The binder covered a stretch of an acyl-CoA thioesterase where exposed β-strands lie between a helix on one side and a set of loops on the other. The surface is largely nonpolar, with scattered charges and backbone groups available for hydrogen bonding.

The target sequence was: MHLHQVRVYYEDTDAGGIVYYANYLKFMERARTEWLRELGFEQDTLMEQSIAFVVKHVEMHNYAPARFNQLLSIETRVVELKGASMTFQQIIKNEQGVTLVSGDIKVACVDLAVMKPKRLPRTLLGEISRVI

The starting design, an 81-residue minibinder, was: GLSPEDRAEVFELFREFQLALIEEAEEGGRRLSSEEAEELAEEFYKRRKSSGETSVSIEEFRRLFFFVWDIFNDDDDFDNR

A model of the two together, with the target as the first chain:
């Protein structure tokens, strides 16, 4: 399980200080990016190889709002690993450890230069398999 | 391959398209039709063009958008194709 922290700024919220739904997706995407980095896969290196991860499926549950100036913890784990896709479970908690949002997010590995499916890099599969 | 500048813009657009498609599906409780996707793609291109960002052609822009839309809209198991 990987942990990433995000401070909620005014730009993340509506006029009432509540985080916009799309920004939870952005926080979760940042968390997945940092998870990859810790496995040795820098986003700019992946871009040079035209490797991207397209979201194929999202199931999100909103239990309570995140508010301006809270420090959120985004927990990320892989719950399913296939040859060209993986499914993440991501959970956003407040400073008190209360679950605010959960998401099951399936991503597909693609080659953006030719716009076709691509198998996950063999080294990435190895790193993920070692920790599941 | 893509040039470094084109690659960076393609990845930025890909992320924007992905977020927009997910948000629309969540708000509407359903996935966008191809007609709605066309309208959304045209709005994104128009907005980006008017802000002075013109590195990719309209054809490449549309191809990327519908590539993302097709994967997101497709219920088939990706790994079994």
């Amino acid at each position: 399980m990987h942990l990433h922290q995000v401070r909620v700024y005014y730009e993340d919220t509506d006029a009432g200080g509540i985080v916009y739904y799309a920004n939870y997706l952005k926080f979760m995407e940042r968390a997945r990016t940092e998870w990859l980095r810790e496995l040795g896969f820098e986003q700019d290196t992946l871009m040079e190889q035209s490797i991207a991860f397209v979201v194929k499926h999202v199931e999100m549950h909103n239990y309570a709002p995140a508010r301006f100036n809270q420090l959120l913890s985004i927990e990320t784990r892989v719950v399913e690993l296939k040859g060209a896709s993986m499914t993440f479970q991501q959970i956003i908690k407040n400073e008190q450890g209360v679950t605010l949002v959960s998401g099951d997010i399936k991503v597909a590995c693609v080659d953006l230069a030719v716009m076709k499916p691509k198998r996950l890099p063999r080294t990435l599969l190895g790193e993920i398999s070692r920790v599941i | 391959g893509l040039s470094p500048e084109d690659r960076a813009e393609v990845f930025e657009l890909f992320r924007e398209f992905q977020l927009a498609l997910i948000e629309e599906a969540e708000e509407g409780g359903r996935r966008l039709s191809s007609e709605e996707a066309e309208e959304l793609a045209e709005e994104f291109y128009k907005r980006r063009k008017s802000s002075g960002e013109t590195s990719v052609s309209i054809e490449e822009f549309r191809r990327l958008f519908f590539f993302v839309w097709d994967i997101f809209n497709d219920d088939d198991d990706f790994d079994n194709r």

Every structure and binding effect described here was predicted by computation, and none was measured. In the starting model, the binder's first helix ran from target M47 and L112, across V54 and V55, to Y21 and L25. Its third helix lay against target V110 and M115, and its acidic tail reached target K56 and the loop from K82 to A84. Mutations always refer to the binder, and each candidate was built on the running best and compared with it.

The V10L/E26H variant was predicted to bind tighter than the starting design. At position 10, valine had rested on target L112, whereas leucine only grazed M115. H26 stayed against target Y21 but gave up the glutamate's hydrogen bond, so that bond appeared dispensable. Binder R7 also shifted from target M47 and E48 to L112 and A113. Neither mutation could be credited alone, and both were carried forward.

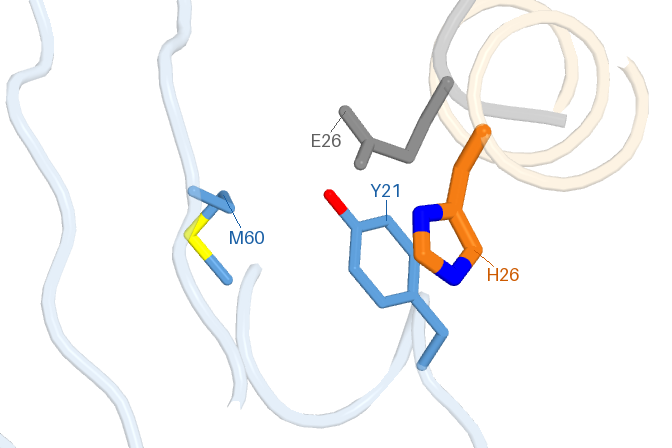
E26H is shown with target Y21 and M60, with the old side chain gray, the new one orange and target residues blue, as in all the close-ups. Dashes in these pictures mark polar contacts in a single prediction; the text goes by what most predictions agree on, which may be fewer bonds.

With I71W introduced, predicted affinity fell. The isoleucine, in the third helix, had leaned on target K56, but tryptophan found no lasting contact, and binder F78 lost target A108. The large indole probably did not fit against the strands here.

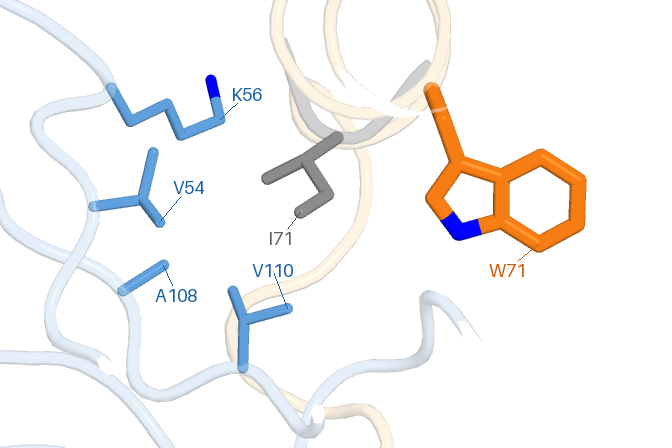
I71W is shown with target V54, K56, A108 and V110.

Following F67Y/F72H, the target was expected to be bound less well than by the running best. Y67 kept the phenylalanine's contacts with target V110, M115 and K116 but lost P117. H72 traded side-chain packing against target K56 for a hydrogen bond to its backbone. Both mutations added polarity, which may have cost more in displaced water than it returned.

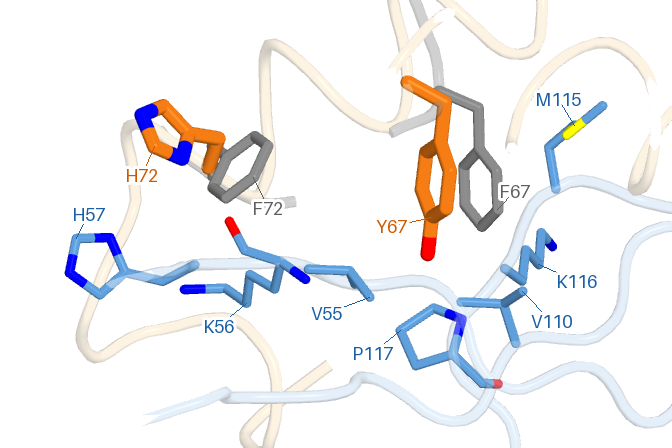
F67Y and F72H are shown with target K56, V110, M115, K116 and P117.

Put simply, F14A/L19I/I71V made the modelled binder stick less tightly. F14 had no persistent contact in the running best, and alanine just brushed target L112. I19 kept target K26 but exchanged L25 for A22, while V71 touched both V54 and K56. Each mutation trimmed or reshaped a nonpolar side chain, so a looser fit was plausible, but the contacts identified no culprit.

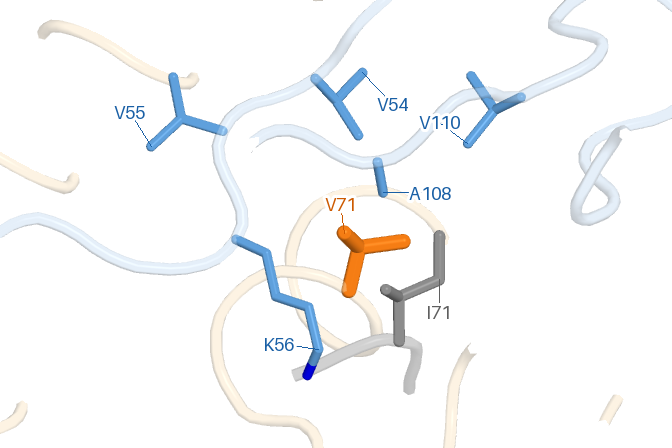
I71V is shown with target V54, V55, K56, A108 and V110.

Computationally, the binder carrying F72I/R81Q bound comparably to the running best. Position 72 moved from target K56 to V54, and the terminal glutamine lost the arginine's contact with target P117 and its backbone hydrogen bond to R119. Either these contacts mattered little or the changes offset each other. The running best stayed as it was.

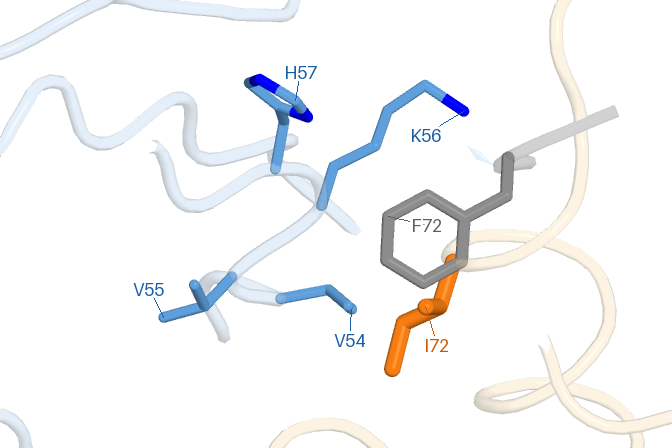
F72I is shown with target V54, V55, K56 and H57.

For D75E/D79L/R81F, predicted affinity worsened. Position 75 made no regular contact either way, and F81 lay against target R119 without the arginine's hydrogen bond. D79, in the tail, had hydrogen-bonded to the backbone of target A84 and S85 and to the S85 side chain, whereas leucine merely skimmed G83 and A84. A carboxylate suits a loop presenting hydrogen-bond donors, making its removal the likeliest cost.

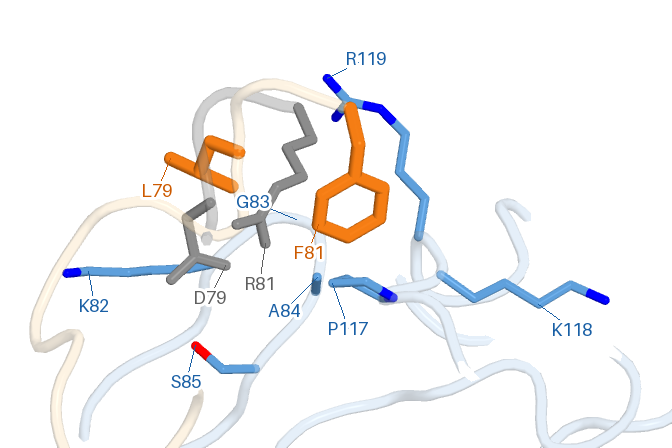
D79L and R81F are shown with target K82, G83, A84, S85, P117 and R119.

Set against the running best, the E23I/F67D/F72I variant was predicted to bind more weakly. I23 added target Y21 to its contact with A22, and I72 had only a glancing hold on V55 and K56. Of the phenylalanine's partners, target V110, M115, K116 and P117, D67 kept only M115. Replacing a broad ring with a short, charged group on this greasy patch probably did most of the harm.

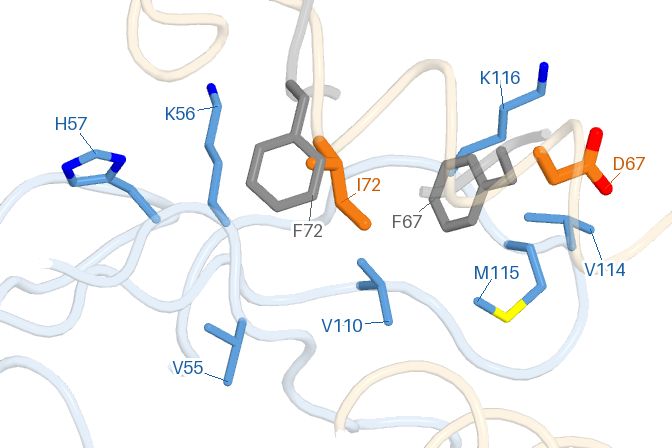
F67D and F72I are shown with target V55, K56, V110, M115 and K116.

With F14A/E38D/R81Q introduced, computed affinity rose. A14 settled against target L112, where the phenylalanine had lacked a stable partner. Position 38, in the second helix, stayed off the interface, and Q81 again let go of target P117 and R119. Binder L2, R7 and F11 gained target A113, M47 and I51 respectively, although R7 left L112 and A113, suggesting that the first helix had reseated. F14A and R81Q had each appeared before without a gain, so their companions seemed to matter. This became the running best.

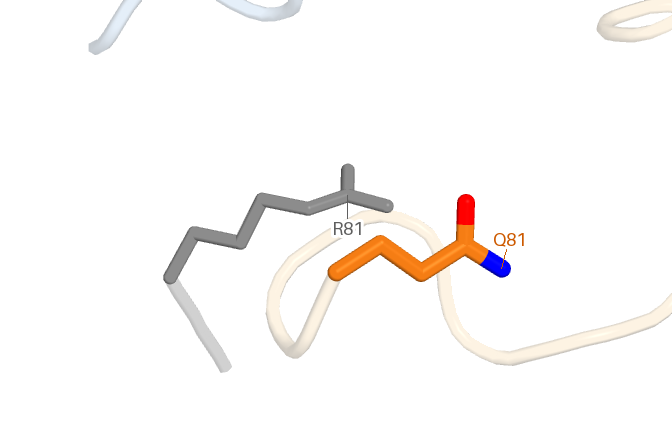
R81Q is shown with the old binder laid onto the new pose and no target residue near enough to draw.

Following E60A, the target was expected to be bound as well as before. Glutamate and alanine alike only grazed target M115 from the third helix, so the charge apparently contributed little. The mutation was not kept.

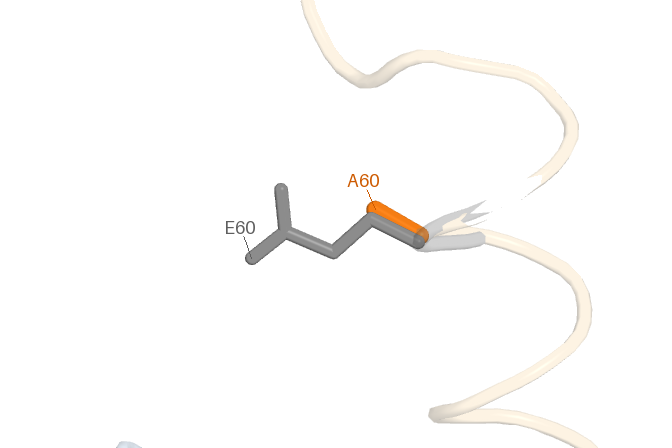
E60A is shown, with no target residue near enough to draw.

In the model, I22W/I71E/F78Y made the binder stick far less tightly. No reliable bound arrangement emerged, so the new contacts could not be read. Previously, I22 had nestled among target L25, V55 and V58, I71 against V54 and K56, and F78 among K56, A84, A108 and P117. Adding bulk, charge and a hydroxyl to these largely nonpolar sites at once may have been more than the interface could absorb.

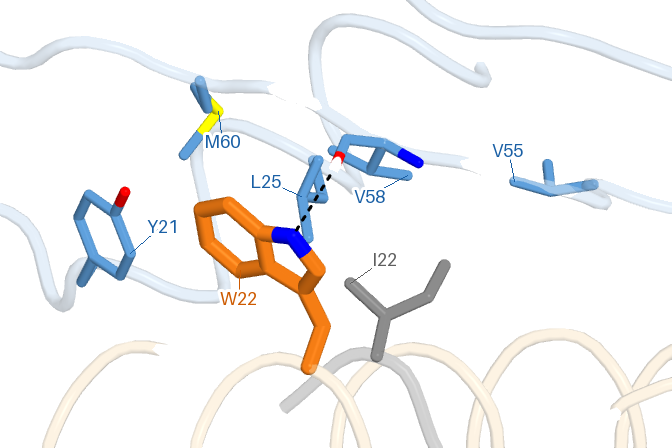
I22W is shown with target Y21, L25, V55, V58 and M60.

Computationally, the binder carrying R7Q/F11A/R63Y compared unfavorably with the running best. Q7 loosened the arginine's contact with target M47, while Y63 stayed on M115. F11 had spanned target M47, I51, A52 and L112, but alanine scarcely reached L112. Emptying that hydrophobic site was the most likely cause.

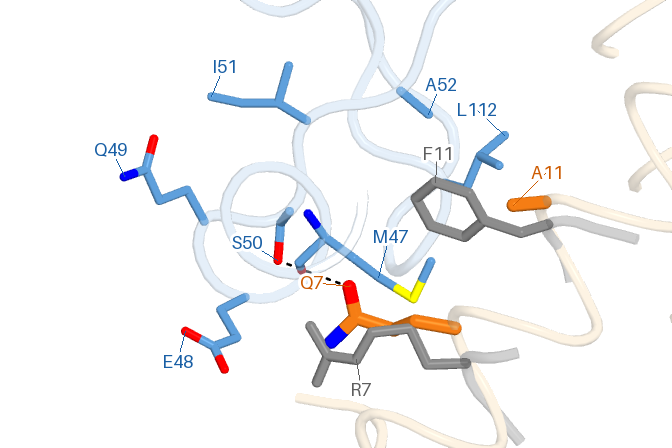
F11A and R7Q are shown with target M47, S50, I51, A52 and L112.

For F44L, predicted affinity improved. Neither side chain at this second-helix position held any contact with the target, so the contacts did not explain the gain. A change in the binder's own packing was one possibility. The mutation joined the running best.

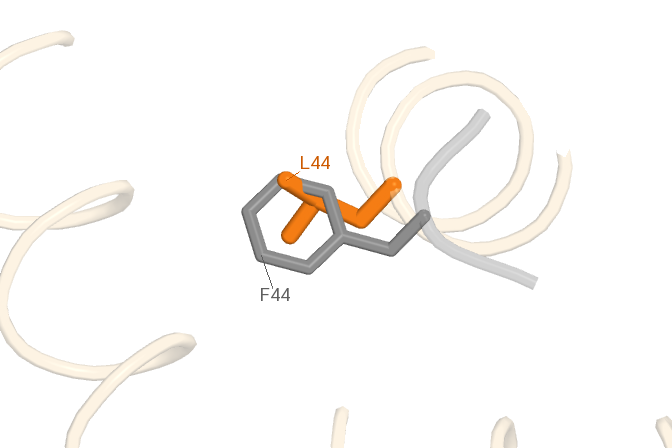
F44L is shown, with no target residue near enough to draw.

The F11Q/R15V/I71V variant was predicted to bind more weakly than the running best. Q11 retained only target M47 from the phenylalanine's site, and V15 lost the arginine's salt bridge to target E29. V71 still touched target V54 and K56, but without the backbone hydrogen bond to K56. The result fitted a need for nonpolar bulk at position 11, though the other mutations could have contributed.

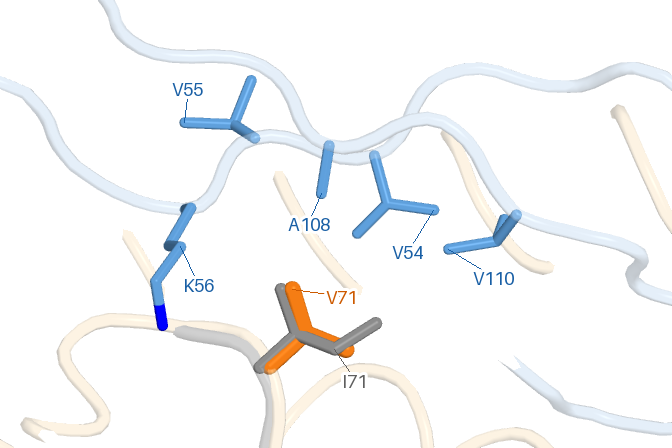
I71V is shown with target V54, V55, K56, A108 and V110.

With L10I/Q18I/L19E introduced, computed affinity fell sharply, and the binder could not be placed with any certainty. L10 had been marginal, near target L112 and A113. Q18 had lain on target V54 and hydrogen-bonded to the V55 backbone, which an isoleucine side chain cannot do. L19 had covered target L25 and K26, where glutamate would bring charge beside a leucine and near the acidic E29. Either of these changes might have unseated the first helix.

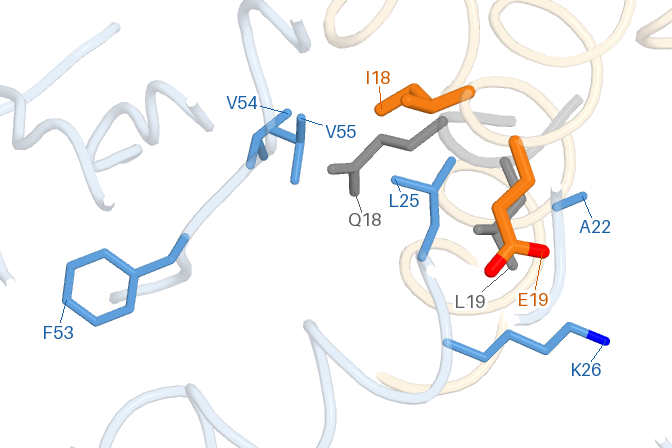
Q18I and L19E are shown with target L25, K26, V54 and V55.

Following F65V, the target was expected to be bound less well. Neither residue engaged the target, so the interface offered no explanation. The phenylalanine may instead have supported the third helix from within the binder.

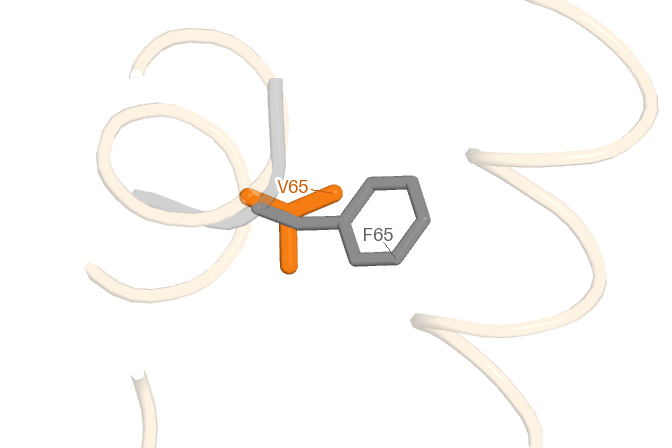
F65V is shown, with no target residue near enough to draw.

Put simply, A14M/H26R/F72L left the modelled binder sticking about as before. M14 reached target V54 as well as L112, R26 took the histidine's place against Y21, and L72 firmed up a faint contact with V55 and K56. Meanwhile binder Q18 lost target V54 and I22 lost V58, so gains and losses may have cancelled. The mutations were not kept.

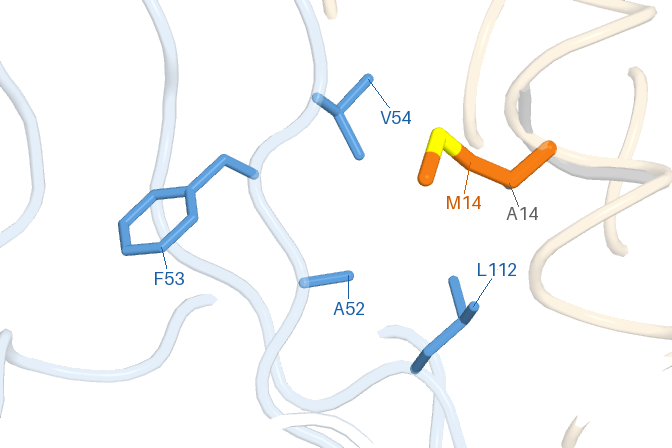
A14M is shown with target A52, F53, V54 and L112.

Computationally, the binder carrying R7K/I22K/F78Y compared very unfavorably with the running best. K7 kept target M47 and S50 and added a hydrogen bond to the E48 backbone. Y78 kept the phenylalanine's partners and added one to the target C109 backbone. K22 still lay among target L25, V55 and V58, but brought a positive charge into that nonpolar site, close to target R32. Charge burial and repulsion probably outweighed the new bonds, although F78Y was never tested apart from a mutation at position 22.

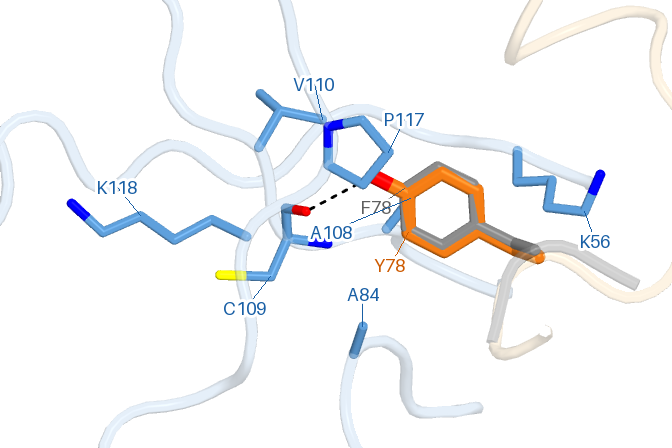
F78Y is shown with target K56, A84, A108, C109, V110 and P117.

For R15E/L19F/D74V, predicted affinity was maintained. E15 replaced the salt bridge to target E29 with a like-charge encounter, while F19 kept target L25 and K26 and extended to E29. V74 preserved the hydrogen bond to target K56, which used the binder's backbone. The larger ring may have compensated for the charge reversal, or the salt bridge may have been worth little. The running best was unchanged.

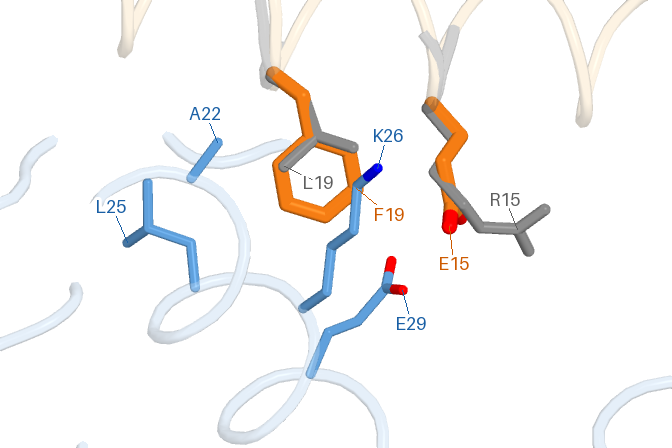
L19F and R15E are shown with target A22, L25, K26 and E29.

The best design overall carried V10L/F14A/E26H/E38D/F44L/R81Q. It was predicted to bind far better than the starting design, with a confidently modelled interface.

Its sequence was: GLSPEDRAELFELAREFQLALIEEAHEGGRRLSSEEADELAEELYKRRKSSGETSVSIEEFRRLFFFVWDIFNDDDDFDNQ

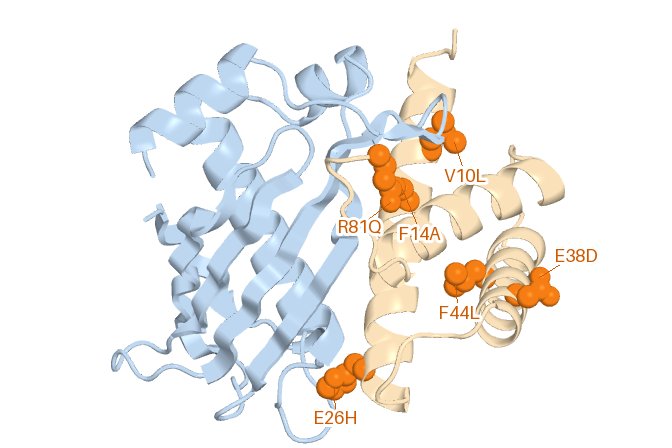
The whole final complex is shown with the target pale blue, the binder pale orange and the side chains that differ from the start as orange spheres.

For this target, the predictions favored nonpolar side chains of the right size at the main anchoring sites. These were binder F11 against target M47, I51, A52 and L112; I22 against L25, V55 and V58; F67 against V110 and M115; I71 against V54 and K56; and F78 against A84, A108 and P117. Leucine or phenylalanine appeared acceptable at binder position 19, over target L25 and K26. Polar groups were favored where the target offered its backbone, with binder Q18 bonding to target V55 and D79 to the stretch from G83 to S85. Binder positions 14, 26, 60 and 72 looked more permissive, while away from the interface leucine was preferred to phenylalanine at 44, and phenylalanine to valine at 65.

The predictions argued against shrinking binder F11, adding bulk at 22 or 71, putting charge at 19, 22, 67 or 71, and making 18 or 79 nonpolar. Most of this evidence came from combined mutations, so the individual assignments remained inferences. Taken together, it favored preserving the anchors and adjusting the residues around them, since new hydrogen bonds did not rescue candidates that disturbed the nonpolar fit.